Q: What chemical problem does this site on a nucleotidyltransferase domain-containing protein from Bacteroidota pose for a nanobody?

A: It mixes greasy and charged surfaces. A binder has to cover exposed aromatic and aliphatic side chains while accommodating the acidic and basic ones around them. All structures and binding changes discussed here are computed predictions, not observations.

Q: Here is the target: MTMQIPDKVKKQIKIHDPEAQVILFGSRARGDYHTDSDWDFLILVSDHLFSKAFKYQLWDELYQLELQYDVVITGLIHAKGEWAKRKITPLYESIAKDGIEA

And the starting nanobody: QVQLQESGGGLVQTGGSLRLSCKASGRTFSILAMAWSRQAPGKQREFVASISWKGGRPYYSGSVKGRFTVSRDNAKETVYLQMNDLKPEDSAVYYCAAEVIDPVYRVSVDDVYWGRGTQVTVSS

Numbering runs sequentially along each chain, with no antibody scheme. How do the two meet?

A: The nanobody's framework, CDR1 and CDR3 surround the target's Ile88 to Leu91. CDR2 reaches the target helix bearing Lys97 and Asp98, while CDR3 also stretches across the target's Tyr56, Trp59 and a neighbouring strand. This is the first baseline, the best design so far, against which a mutant is judged.

Q: What does S30G do in CDR1?

A: It is expected to help greatly and becomes the baseline. Neither serine nor glycine keeps a contact with the target, so the effect is probably indirect, perhaps through glycine's backbone freedom. Nearby, the binder's Leu32 and Ala33 newly meet the target's Leu91 and Pro90, respectively. The binder's Asp110 gains a salt bridge to the target's Arg86, though CDR2 gives up some contacts.

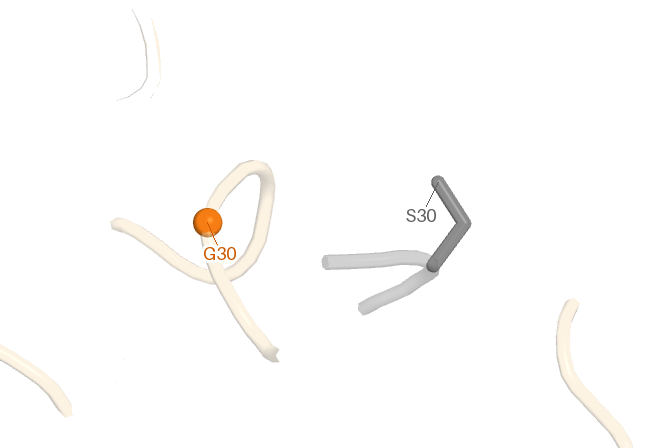
S30G, with no target residue near enough to draw; close-ups show old side chains in gray, new ones in orange and target residues in blue. Only one of the repeated predictions is pictured each time, with dashes for its possible hydrogen bonds; only those that persist from model to model count as bonds in the text.

Q: And A35R/R57A, in CDR1 and CDR2?

A: That pair is expected to hurt badly, and no reliable binding mode emerges. In the baseline, the binder's Ala35 rests on the target's Pro90, and its Arg57 lies against the target's Arg30 despite their shared charge. Arginine may be too bulky at position 35, but either mutation could be responsible.

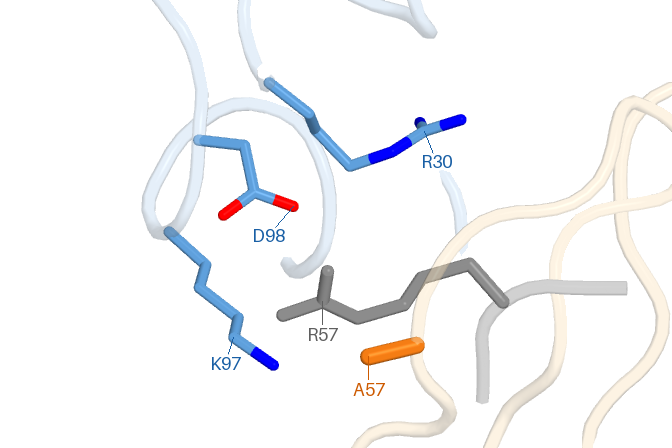
R57A with the target's Arg30, Lys97 and Asp98.

Q: What about Y105G/S108Y in CDR3?

A: Predicted binding is about unchanged, so the baseline stays. Removing the binder's Tyr105 loses its packing and backbone hydrogen bond with the target's Trp59. The new Tyr108 leans on that tryptophan, whereas serine only grazed the target's Lys55. One ring may be compensating for the other.

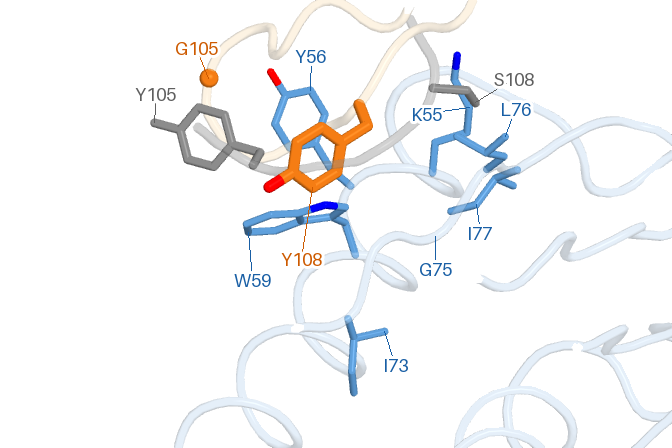
Y105G/S108Y near the target's Lys55, Tyr56 and Trp59.

Q: How does E99K/V107T fare, also in CDR3?

A: It is expected to hurt severely. The binder's Glu99 lay against the target's Pro90 and Leu91, but the nanobody now docks differently, with Lys99 at the target's Tyr63 and Glu66. Thr107 loses valine's contact with the target's Trp59. Both the charge reversal and the added polarity are plausible causes.

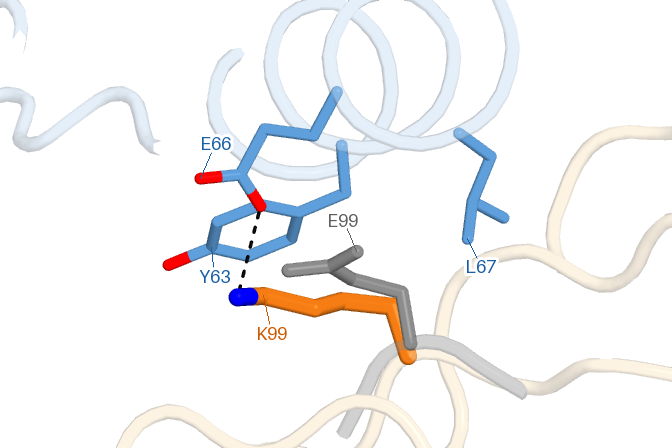
E99K with the target's Tyr63, Glu66 and Leu67.

Q: Suppose two arginines become aromatic, with R57Y/R106F?

A: This is expected to hurt a great deal, leaving the nanobody's placement uncertain. Besides losing Arg57, the binder loses Arg106, which formed a salt bridge with the target's Glu66 and hydrogen bonds to the strand backbone at Ile73 and Gly75. Phenylalanine's side chain offers neither charge nor hydrogen bonding, though its share of the damage is unknown.

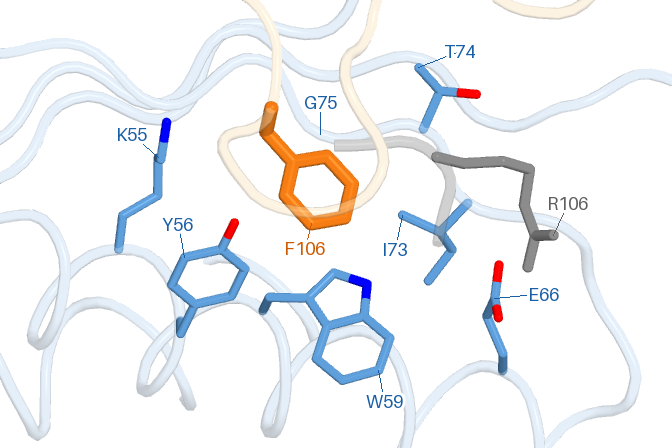
R106F with the target's Trp59, Glu66 and Ile73 to Gly75.

Q: What comes of Y105G/V109D?

A: The pair is expected to help, and both mutations are carried forward. Gly105 again gives up the target's Trp59. Where the binder's Val109 only brushed the target's Lys55, aspartate forms a salt bridge with it and also lies against Trp59. The binder's Arg106 shifts from the target's Glu66 and Ile73 to Tyr63. The new charge pair is an attractive explanation, but neither mutation appears alone.

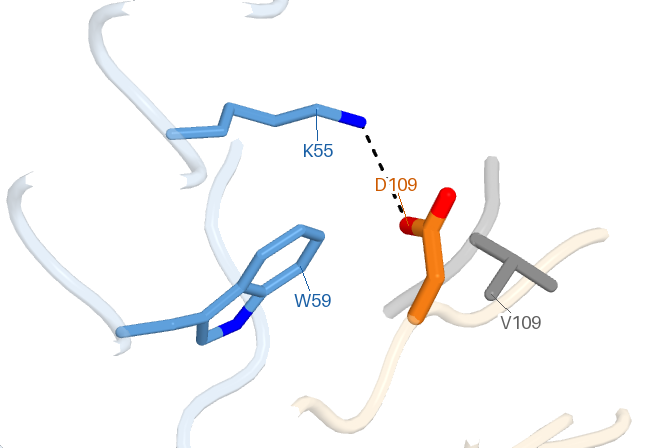
V109D with the target's Lys55 and Trp59.

Q: And V112S, late in CDR3?

A: On its own it is expected to hurt heavily, with no dependable complex. The binder's Val112 sat against the target's Thr89 and Pro90. Serine is smaller and polar, so it probably covers that loop poorly.

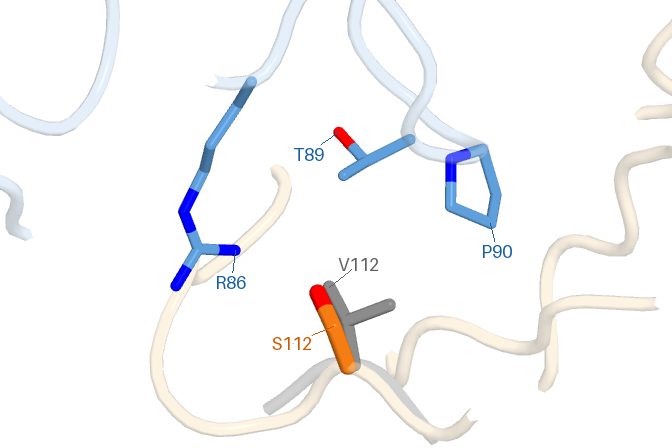
V112S with the target's Arg86, Thr89 and Pro90.

Q: What happens with S108P?

A: Proline is expected to hurt sharply, and the docking becomes uncertain. In this baseline, the backbone of the binder's Ser108 hydrogen-bonds to the target's Trp59. Proline lacks an amide hydrogen and restricts the backbone, either of which could disturb CDR3.

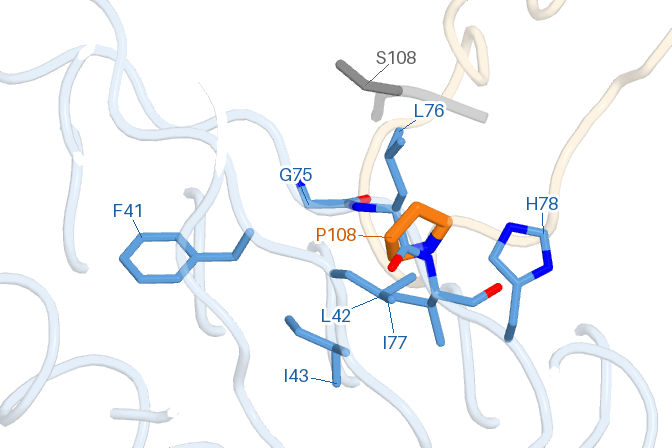
S108P near the target's Gly75 to His78.

Q: And the combination R57S/S108P?

A: It too is expected to hurt greatly, with no convincing placement. The binder's Arg57 was near the target's Arg30, and Ser108 bonded to the target's Trp59. Since proline is damaging alone, this says little about position 57.

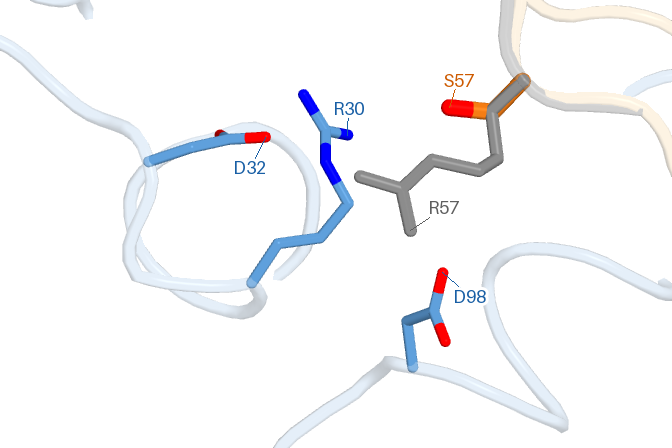
R57S with the target's Arg30, Asp32 and Asp98.

Q: What does I101L do in CDR3?

A: This swap is expected to help and joins the baseline. The binder's Ile101 only skimmed the target's Thr74 and Leu76, while leucine settles against Thr74. Branching one carbon farther from the backbone seems to fit this strand better.

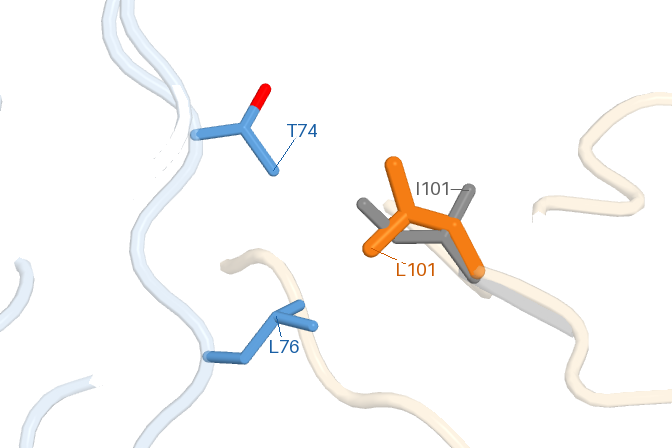
I101L with the target's Thr74 and Leu76.

Q: How about A33L/M34I in CDR1?

A: Together they are expected to hurt markedly, and no trustworthy arrangement remains. The binder's Ala33 nestled against the target's Pro90 and Leu91, with Met34 just grazing Pro90. Leucine may crowd that spot, although Ile34 could also unsettle the nanobody.

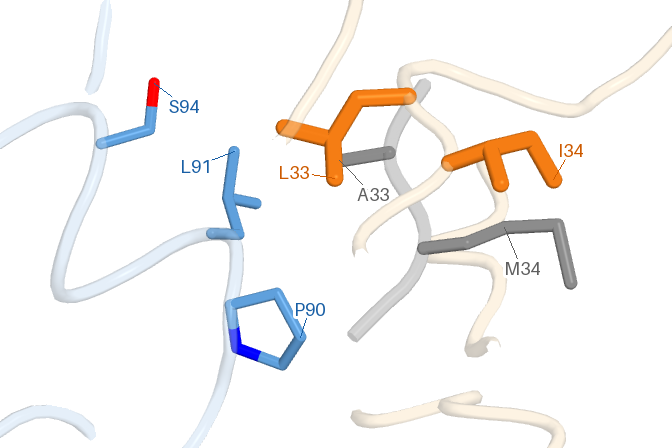
A33L/M34I with the target's Pro90, Leu91 and Ser94.

Q: And R57Q/Y59G in CDR2?

A: That mutant is expected to hurt badly and has no well-defined position on the target. The binder's Tyr59 lay along the target's Glu93, Ser94, Lys97 and Asp98, hydrogen-bonding to Asp98. Glycine cannot supply that ring or hydroxyl, but the binder's Arg57, near the target's Arg30, is lost too, so the blame cannot be divided.

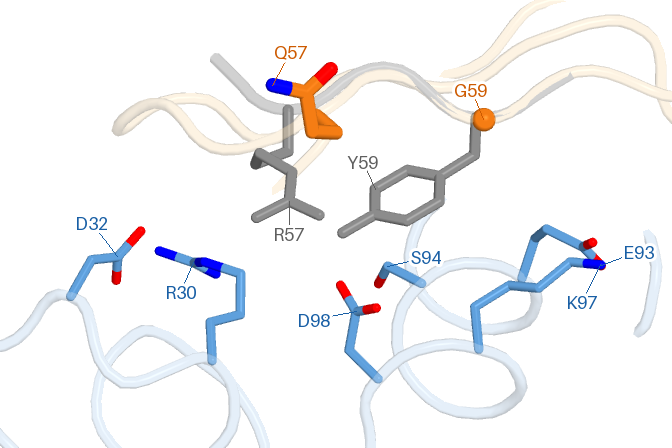
R57Q/Y59G with the target's Arg30, Glu93, Ser94, Lys97 and Asp98.

Q: What does S108P do now that the baseline contains Leu101?

A: Again it is expected to hurt severely. Serine here only lightly met the target's Trp59 and Thr74 to Leu76. Proline does rest on Trp59, but the binder's Val107 and Asp109 both lose that ring. This serine has no steady hydrogen bond to lose, so backbone restriction better fits both backgrounds.

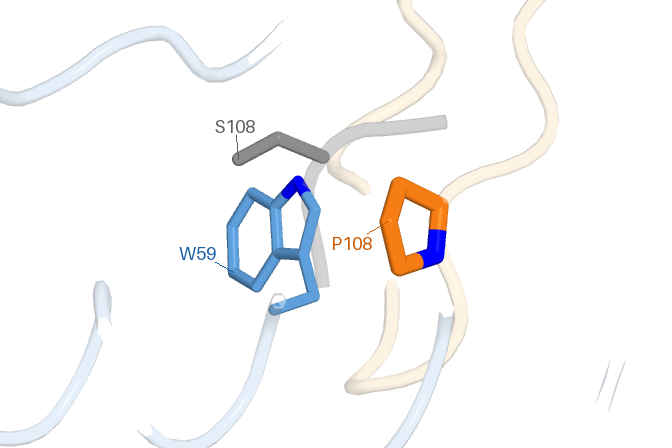
S108P with the target's Trp59.

Q: What of R57E/S108L?

A: It is expected to hurt. The binder's Glu57 no longer faces a like charge at the target's Arg30, but finds no steady partner, and Leu108, like serine, only grazes the target. The binder's Tyr59 loses packing against the target's Asp98, and a salt bridge gained between the binder's Lys54 and the target's Asp40 evidently does not compensate.

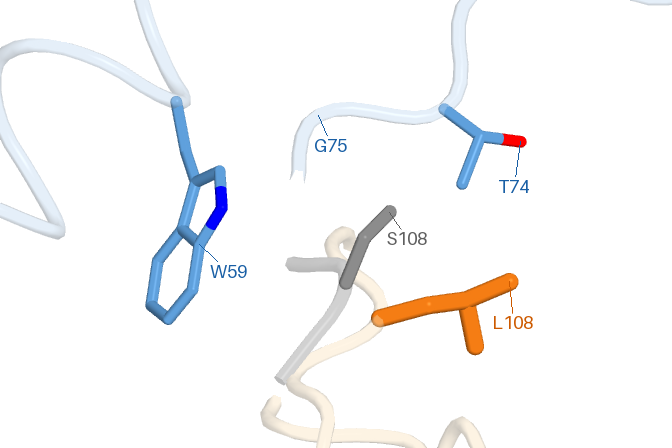
S108L with the target's Trp59, Thr74 and Gly75.

Q: And S108Y/D110W?

A: These are expected to hurt greatly, leaving no credible docking. The binder's Ser108 made only light contact, but Asp110 touched the target's Leu76, hydrogen-bonded to His78 and paired with Arg86. Tryptophan is bulky and uncharged. Tyr108 was tolerated in an earlier combination, which points toward Trp110 without proving it.

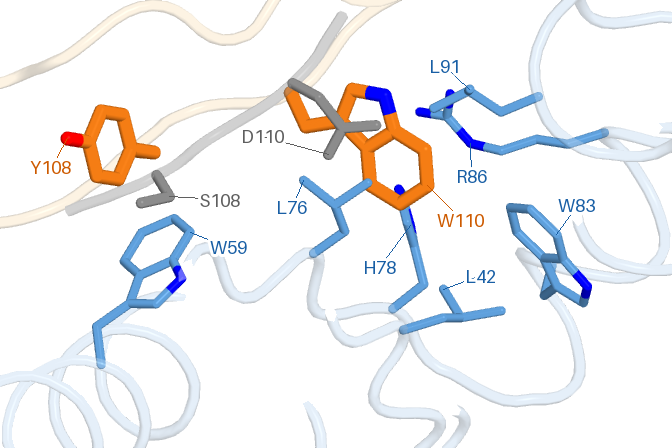
S108Y/D110W near the target's Trp59, Leu76, His78 and Arg86.

Q: What does R57S do alone?

A: Even alone it is expected to hurt heavily, with the binding mode unresolved. The contacts do not explain this: in the baseline, the binder's Arg57 is merely close to the target's Arg30, which should repel it. It pairs with the target's Asp98 in some other designs, so attraction to nearby acids may matter.

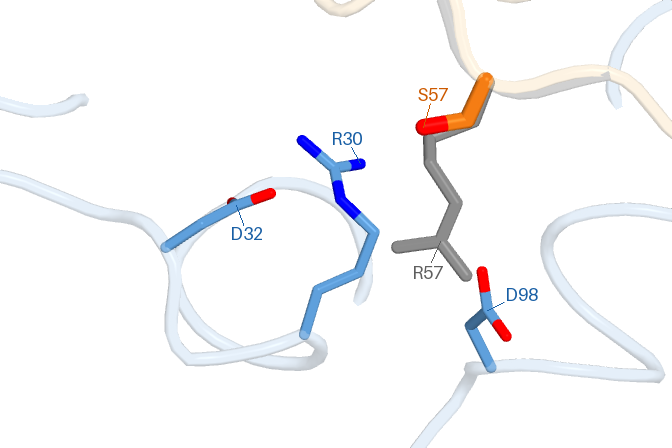
R57S with the target's Arg30, Asp32 and Asp98.

Q: How does P103R/V107A fare in CDR3?

A: It is expected to help, and both mutations are kept. The binder's Pro103 had no steady contact, whereas arginine hydrogen-bonds to the target's Thr74. Ala107 keeps valine's contacts with the target's Tyr56 and Trp59, and the binder's Arg57 regains its salt bridge to the target's Asp98. The added polar contacts may contribute, but the credit cannot be assigned to either mutation.

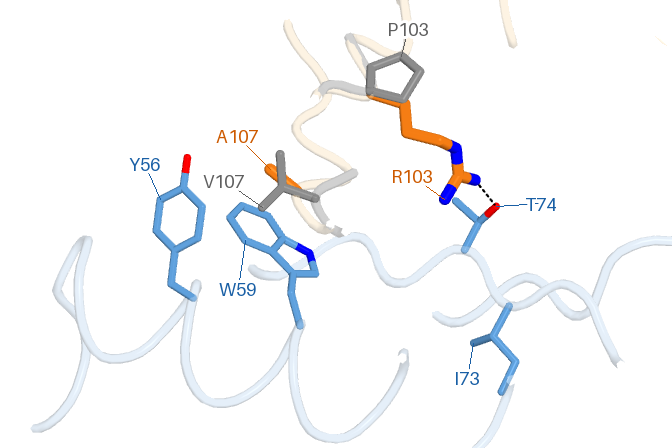
P103R/V107A with the target's Tyr56, Trp59, Ile73 and Thr74.

Q: Which design is best overall?

A: The one carrying S30G/I101L/P103R/Y105G/V107A/V109D. It is predicted to bind far better than the starting nanobody, with a confidently modelled interface.

Its sequence is: QVQLQESGGGLVQTGGSLRLSCKASGRTFGILAMAWSRQAPGKQREFVASISWKGGRPYYSGSVKGRFTVSRDNAKETVYLQMNDLKPEDSAVYYCAAEVLDRVGRASDDDVYWGRGTQVTVSS

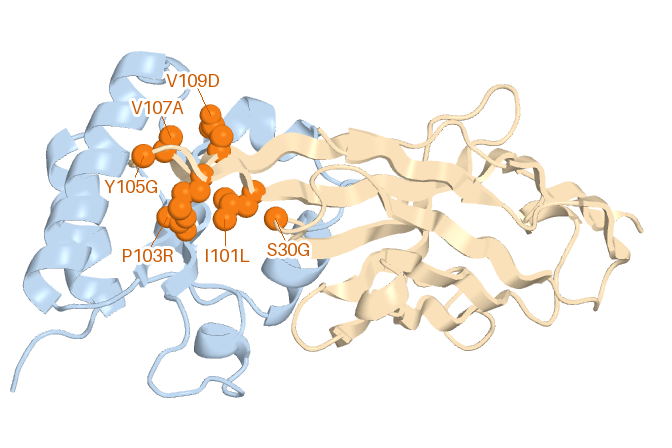
The whole final complex, with the target pale blue, the binder pale orange and the side chains that differ from the start as orange spheres.

Q: So what does this target want from a binder?

A: The predictions favor close nonpolar cover for the target's Ile88 to Leu91, supplied by the binder's Ala33, Ala35 and Val112 alongside Phe47 and Trp114. They favor acids at binder positions 99 and 110 for the target's Arg86, and at 109 for its Lys55. The target's Thr74 suits leucine at binder position 101 and apparently arginine at 103, while a small nonpolar residue at 107 suffices against its Tyr56 and Trp59. The binder's Tyr59 and Arg57 serve the helix around the target's Asp98, and flexible glycine is favored at binder position 30.

The clearest things to avoid in the binder are serine at 57 or 112 and proline at 108. With less certainty, because those mutations came in pairs, the predictions also disfavor bulk at 33 or 35 and the loss of Tyr59, Glu99, Arg106 or Asp110.